Reshaping a nanobody against ribosome hibernation promoting factor

A lone histidine sits on a strand beside a highly charged helical surface. This is our site on the target, ribosome hibernation promoting factor from Planctomycetota. All structures and binding effects here are computed, not measured.

The target sequence: MRVQITAKHVDMTDEIRDYAEERGEKLGRFYDRITAVDVVLTRDGNDYGAEMICHGTRGQKLMAKLSHEDLFAAIDLVTDKMERQVTKLKEKVRGHHARETPKLSAGVELPSPDQEQYGEDWL

Our starting nanobody: QVQLVESGGGLVQPGGSLRLSCAASGSTSGIVQWGWYRQAPGEQRESVASMLTYGRINYADSVKGRFTISRDNAKNTVALQMNSLKPEDTAVYYCHAALEIGDRVKDYWGQGTQVTVSS

Folding the sequences together gives this model.
Amino acid sequence: MRVQITAKHVDMTDEIRDYAEERGEKLGRFYDRITAVDVVLTRDGNDYGAEMICHGTRGQKLMAKLSHEDLFAAIDLVTDKMERQVTKLKEKVRGHHARETPKLSAGVELPSPDQEQYGEDWL
Amino acid sequence: QVQLVESGGGLVQPGGSLRLSCAASGSTSGIVQWGWYRQAPGEQRESVASMLTYGRINYADSVKGRFTISRDNAKNTVALQMNSLKPEDTAVYYCHAALEIGDRVKDYWGQGTQVTVSS
């Protein structure tokens, strides 16, 4: 699995690169069908943006992004957001029956896998 | 906006226990992380425990096995059970929440509660 870190208007130190790489590699241990992780770090005023793109073995692509005033926190939180999407994908694949994706809602189309912001139980 | 209110701090002997509690009010639906931090006099604020949206929990090495973070989503509360307390745990403890609004995550903090471990 390959992890690539890109910085835009962020001073990329070894500490930042190592931190982001560790988080990206953690995703590969979380789901073995991930082949590559791209992490894009940006700066906009007082905030840092973190975007994470995971590439699957069959060409799947998952994207998560957010911003935070602390760059390391942004990396942690975007990783958590991605893990949530990966978990949802894993559950769909594990229990997949072609005709029952939304199981209780007959005739419902599959929701888009991208950018879903489901709060677990706190909503 | 989210408001956080801590309770449960106090004075305790070494080896004792305390349970901190933090109640969140306001617009709590976007909380993506709960945490407890502490700050001793003359030191920087440090993370003690954190809990992410799907329940992943992290602890500082200095408190592993002694402290436990837990939450009650129905009551919008988070707690820190502190066992086997040591003088080194003396600090002001702060409740923390990270709230996602759109793509932006903002941090919210409680007022802090003093924990003193003294023989």

Numbering runs sequentially along each chain, with no antibody scheme, and residues belong to the binder unless marked as the target's. At the outset, CDR1 touches target L77, CDR2 lies against helical target residues D80, E83 and R84, and CDR3 pairs with the backbone of target S67, next to that histidine, H68. Each mutant is built on, and compared with, the best design so far, which we call the parent sequence.

1. Per the model, Y54→A + V105→A probably boosts affinity for the target. In CDR2, Y54 rests against target D80 and R84, whereas alanine makes a backbone hydrogen bond to that aspartate. In CDR3, A105 gives up valine's contacts with target H68 and L77 but keeps those with L66 and S67. Nearby, E100 gains contact with target L66, and D103 adds bonds to target S67 and K81. Smaller side chains may let both loops settle closer. We carry both changes forward.

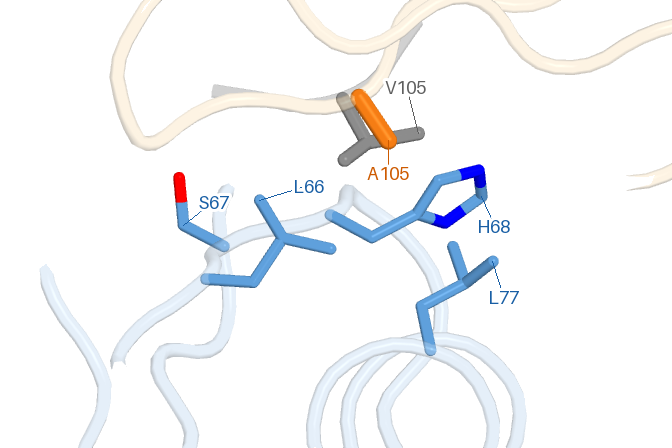
V105→A beside target L66, S67, H68 and L77, with the old side chain gray, the new one orange and target residues blue. Each close-up shows one of several predicted models, with close polar atoms joined by dashes; the text follows the consensus of the predictions, so the two can differ.

2. Introducing V32→Y + L52→G sharply decreases predicted affinity. V32 in CDR1 only grazes the target helix, while L52 in CDR2 leans on target D80. The mutant has no reliable pose, so we can only infer that tyrosine crowds the helix or that glycine removes useful support.

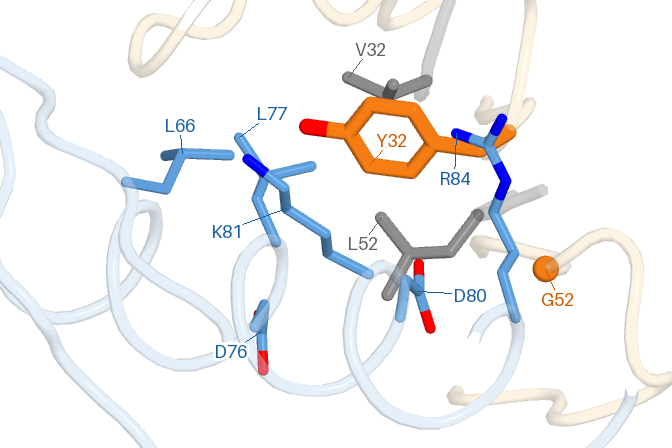
V32→Y + L52→G near target L77, D80 and R84.

3. In this binder, L52→V + R56→S is predicted to impair binding severely. In the parent sequence, L52 touches target D80, and R56 forms a salt bridge with target E83 despite lying near positive target residues R23 and K26. No convincing complex emerges, perhaps because the shorter side chains cannot reach the helix.

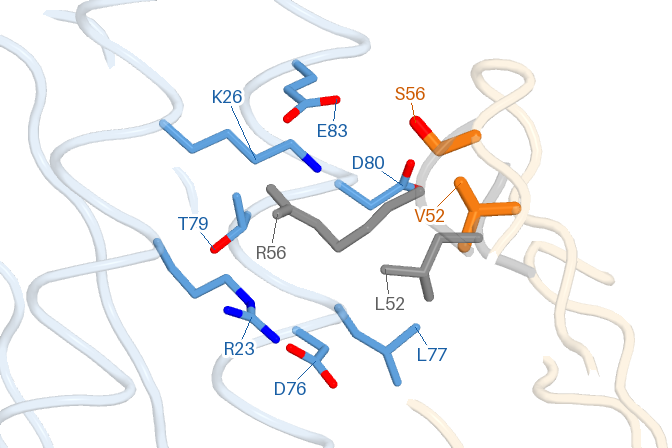
L52→V + R56→S with target R23, K26, D80 and E83.

4. When L52→Y + D107→L is modeled, the complex is destabilized. Y52 trades contact with target D80 for D76 and L77, hydrogen bonding to D76, while Q33 loses its contact with target L77. In CDR3, L107 touches target H68 and E69 but lacks aspartate's hydrogen bond to the histidine. The new contacts apparently do not repay the losses.

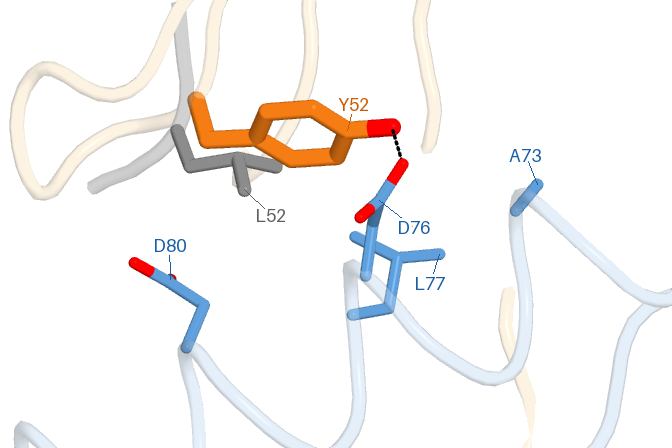
L52→Y among target A73, D76, L77 and D80.

5. The model suggests that L52→D + E100→Q + R104→S greatly lowers affinity. In the parent's CDR3, E100 forms salt bridges with target K81 and R84, as R104 does with target D47. The mutant cannot be placed with confidence. It neutralizes both residues and puts a negative charge beside target D80, any of which could hurt.

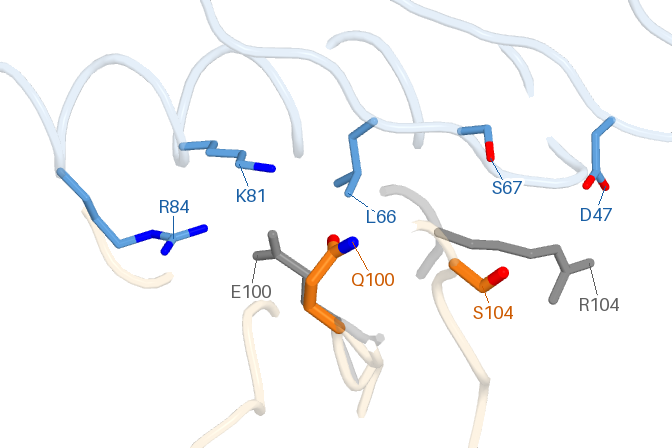
E100→Q + R104→S laid onto the parent's pose, near target D47, K81 and R84.

6. Introducing R56→K + G102→L + D103→P causes a large drop in computed affinity. R56 pairs with target E83, G102 skims target L66 and K81, and D103 bonds to target S67 and K81. We get no dependable pose. Proline lacks both the charge and a backbone amide hydrogen, and losing glycine could further strain the CDR3 turn.

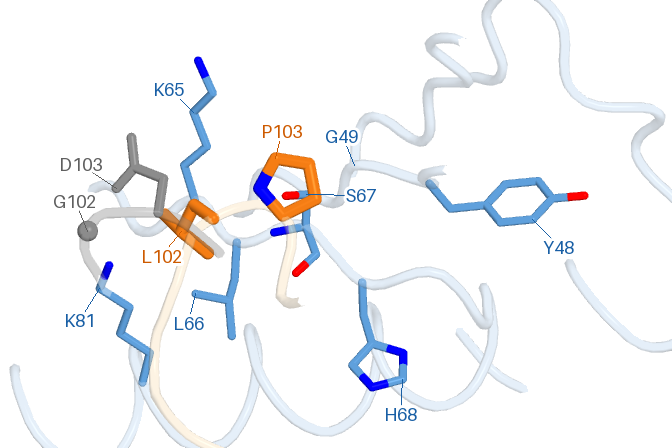
G102→L + D103→P laid onto the parent's pose, beside target L66, S67 and K81.

7. Together, R56→K + E100→W are expected to impair binding badly. Lysine keeps the charge that faces target E83, but tryptophan puts a large neutral ring where glutamate pairs with target K81 and R84. That makes tryptophan the likelier culprit, although there is no trustworthy pose to check.

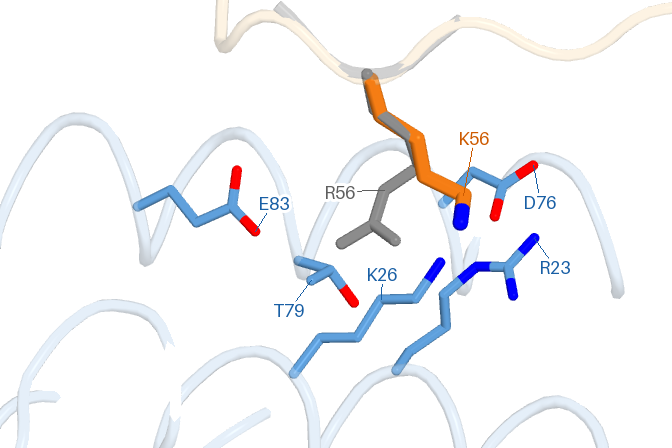
R56→K laid onto the parent's pose, near target R23, K26 and E83.

8. With R104→E + A105→L, the modeled complex is strongly destabilized. R104 pairs with target D47, and A105 sits against target L66 while bonding to the S67 backbone. The new arrangement is uncertain, but glutamate could repel the aspartate, and leucine could pry the paired backbones apart.

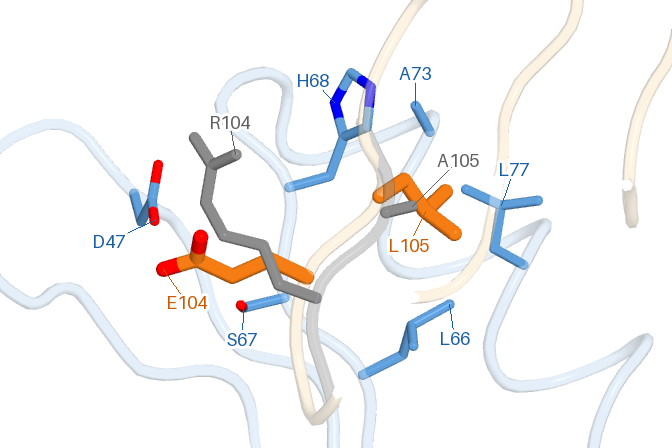
R104→E + A105→L laid onto the parent's pose, with target D47, L66 and S67.

9. Per the model, T53→P + R56→T + D107→N probably lowers affinity a great deal. The original residues contact target R84, E83 and H68, respectively. Proline might distort CDR2, and threonine cannot form a salt bridge, but without a credible pose we cannot divide the blame.

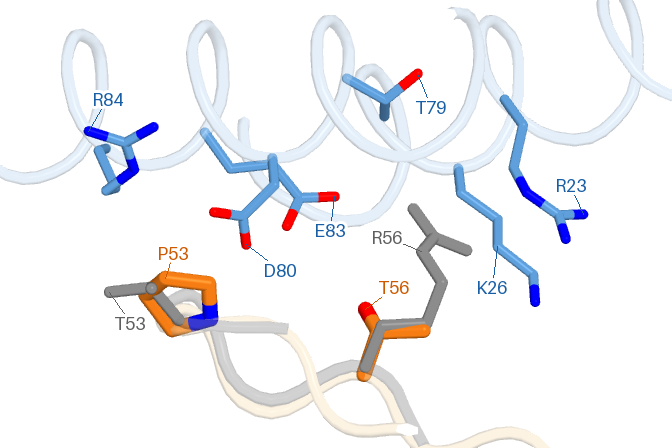
T53→P + R56→T laid onto the parent's pose, near target D80, E83 and R84.

10. Introducing T53→L + R56→K greatly increases predicted affinity. Like threonine, L53 lies against target R84, and it may cover that arginine's hydrocarbon stem better. K56 stays near target R23 and K26 but loses the salt bridge to E83. The bridges from E100 to target R84 and from D103 to target K81 also disappear, so the contacts alone do not explain the gain. This becomes the parent sequence.

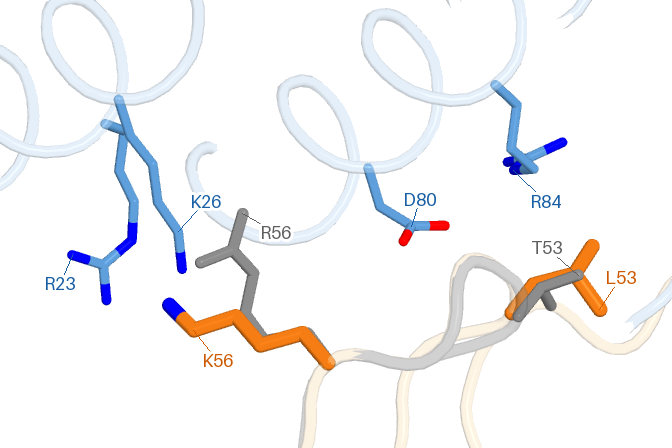
T53→L + R56→K near target R23, K26, D80 and R84, with the old binder laid onto the new pose.

11. In this binder, V32→I + G55→R + E100→D is predicted to weaken binding drastically. V32 now touches target L77, G55 brushes target D80, and E100 meets target L66 and K81. No clear binding mode appears. Aspartate may be too short despite keeping the charge, or the added bulk at 32 and 55 may not fit.

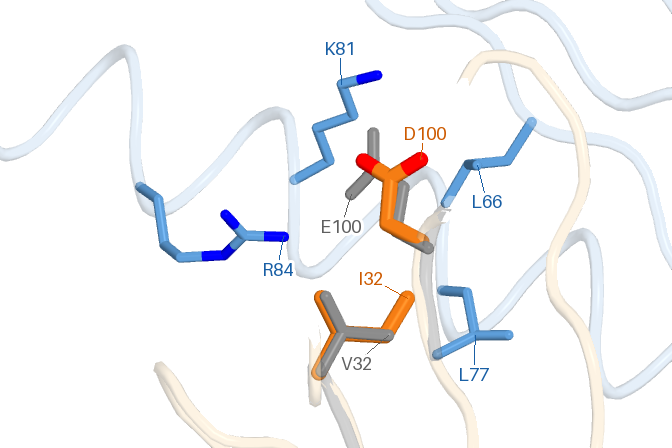
V32→I + E100→D laid onto the parent's pose, with target L66, L77 and K81.

12. When A54→I + E100→L is modeled, the complex is much less stable. I54 keeps the backbone hydrogen bond and adds contact with target D80, E83 and R84. L100 still touches target L66 but cannot form the salt bridge to K81. The binder shifts, and D103 loses a hydrogen bond to target S67. Extra packing seems a poor substitute for these polar links.

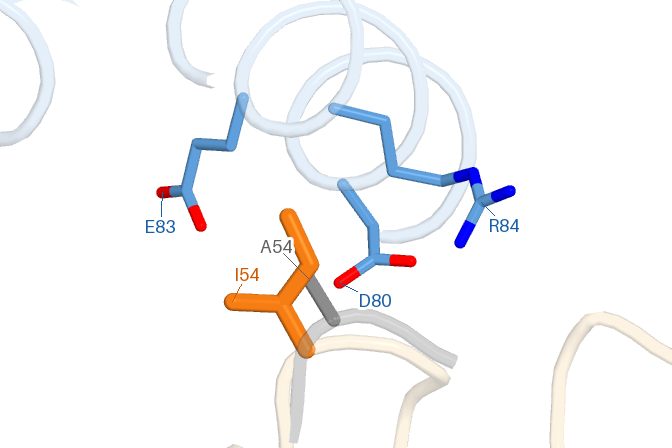
A54→I against target D80, E83 and R84.

13. According to the model, L53→K + A54→R probably cuts affinity steeply. Leucine's contact with target R84 vanishes, and lysine, possibly repelled, finds no lasting partner. R54 touches target D80 and pairs with E83, and in the shifted pose E100 and D103 regain their lost salt bridges. More charge pairs evidently need not mean a better design.

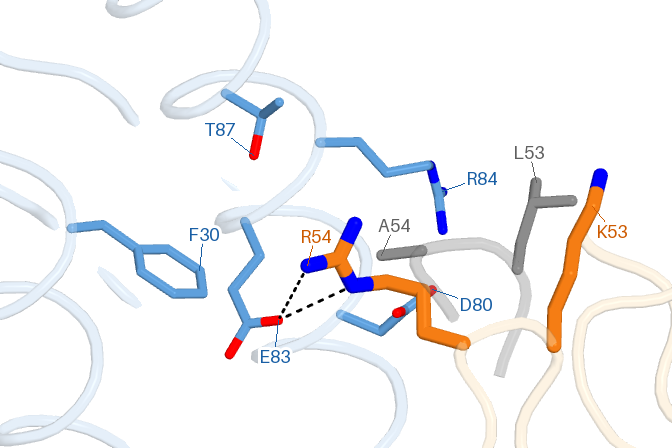
L53→K + A54→R near target D80, E83 and R84.

14. Introducing L52→F + A105→S decreases computed affinity. Phenylalanine extends leucine's contact with target D80 to D76 and L77, while V32 loses its hold on target L77. S105 keeps the backbone pairing and adds contact with target L66. E100 switches its salt bridge from target K81 to R84, leaving the lysine to D103. As with tyrosine, a ring at 52 may displace CDR1.

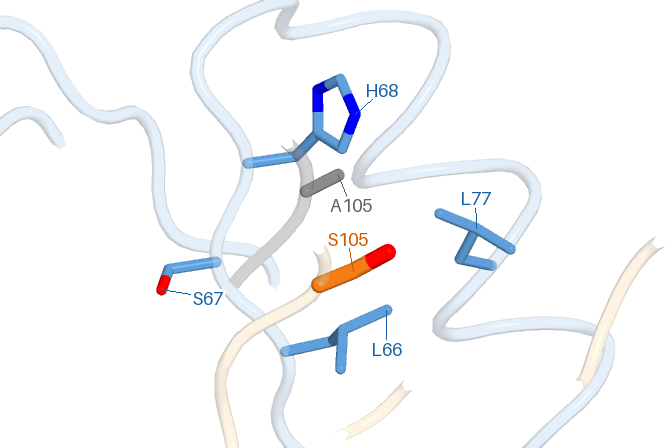
A105→S beside target L66, S67, H68 and L77.

15. In this binder, A98→V + D103→E + D107→N improves predicted binding. In CDR3, V98 reaches target L77, a hydrophobic contact that alanine lacks. E103 keeps the backbone pairing with target S67 and lies along K65. N107 hydrogen bonds to target H68 and E69, plausibly relieving aspartate's repulsion of that glutamate. As the pose shifts, A105 meets target H68, E100 leaves target L66, and R104 parts from target D47. We keep all three changes, and cannot credit any one alone.

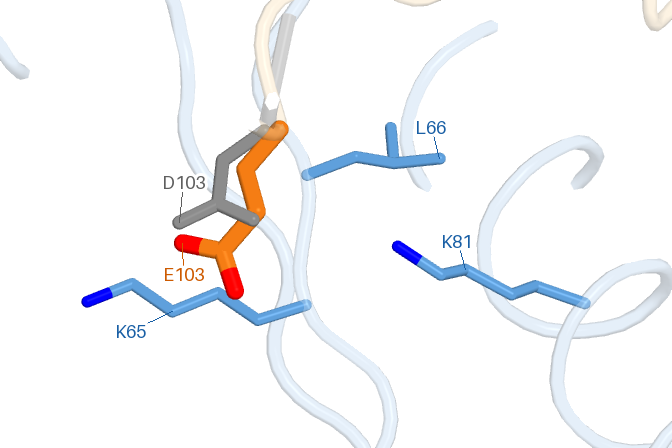
D103→E with target K65, L66 and K81.

16. Modeling A54→F + G55→M gives a markedly destabilized complex. F54 retains the backbone bond to target D80 and adds contact with E83 and R84, while M55 finds no stable partner where glycine grazed the helix. E100 even regains target L66 and R84. These contacts do not explain the loss, though strain in CDR2 might.

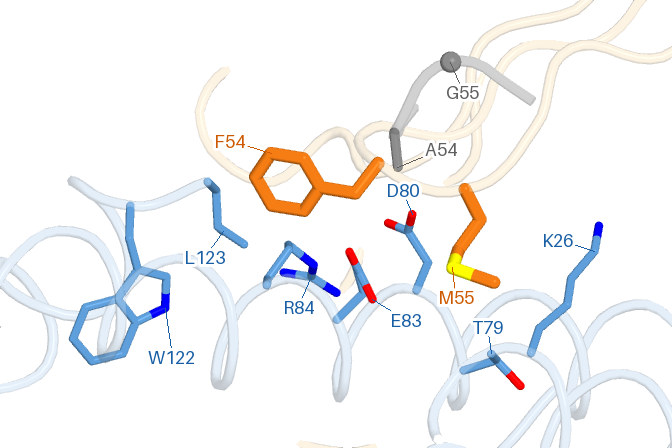
A54→F + G55→M near target D80, E83 and R84.

17. Per the model, G55→D + V98→G probably lowers affinity by a wide margin. Glycine at 98 removes the side chain that meets target L77, and aspartate at 55 brings a like charge toward target D80. Either could be costly, but the pose is too uncertain to tell.

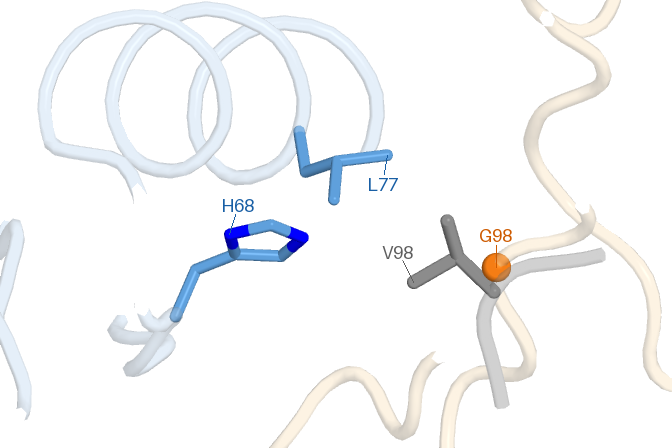
V98→G beside target H68 and L77.

The best design is therefore mutant 15, with a confidently predicted interface and far better computed binding than the start. It carries T53→L + Y54→A + R56→K + A98→V + D103→E + V105→A + D107→N.

Its sequence: QVQLVESGGGLVQPGGSLRLSCAASGSTSGIVQWGWYRQAPGEQRESVASMLLAGKINYADSVKGRFTISRDNAKNTVALQMNSLKPEDTAVYYCHAVLEIGERAKNYWGQGTQVTVSS

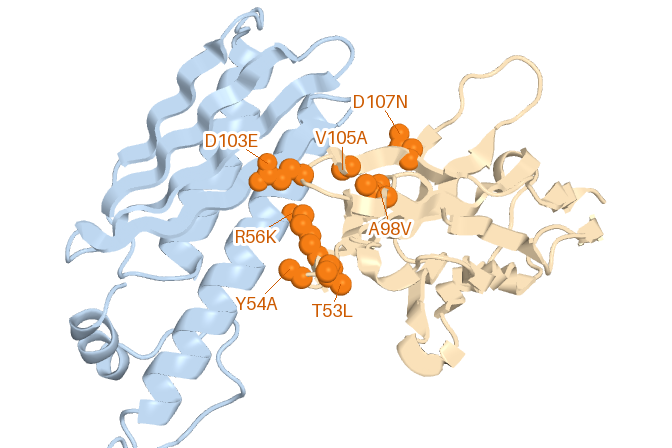
The final complex, with the target pale blue, the binder pale orange and side chains that differ from the start as orange spheres.

So what does this target want? Our changes always come in groups, so each preference is an inference. Along the helix, the predictions favor moderate aliphatic side chains: L52 against target D80, L53 against target R84, and V98 against target L77. They also favor a small A54, with its backbone bond to target D80, a glycine at 55, and a glutamate at 100 to reach target K81. Lysine is acceptable at 56 even without a salt bridge.

Along the strand, they favor backbone pairing with target S67 through E103 and a compact A105, and a neutral hydrogen-bonding N107 facing target H68 and E69. They disfavor designs with rings or shorter side chains at 52, bulk at 54 or 55, proline at 53 or 103, or any tested replacement of E100. On this charged surface, the predictions appear to reward well-fitting loops more than added salt bridges.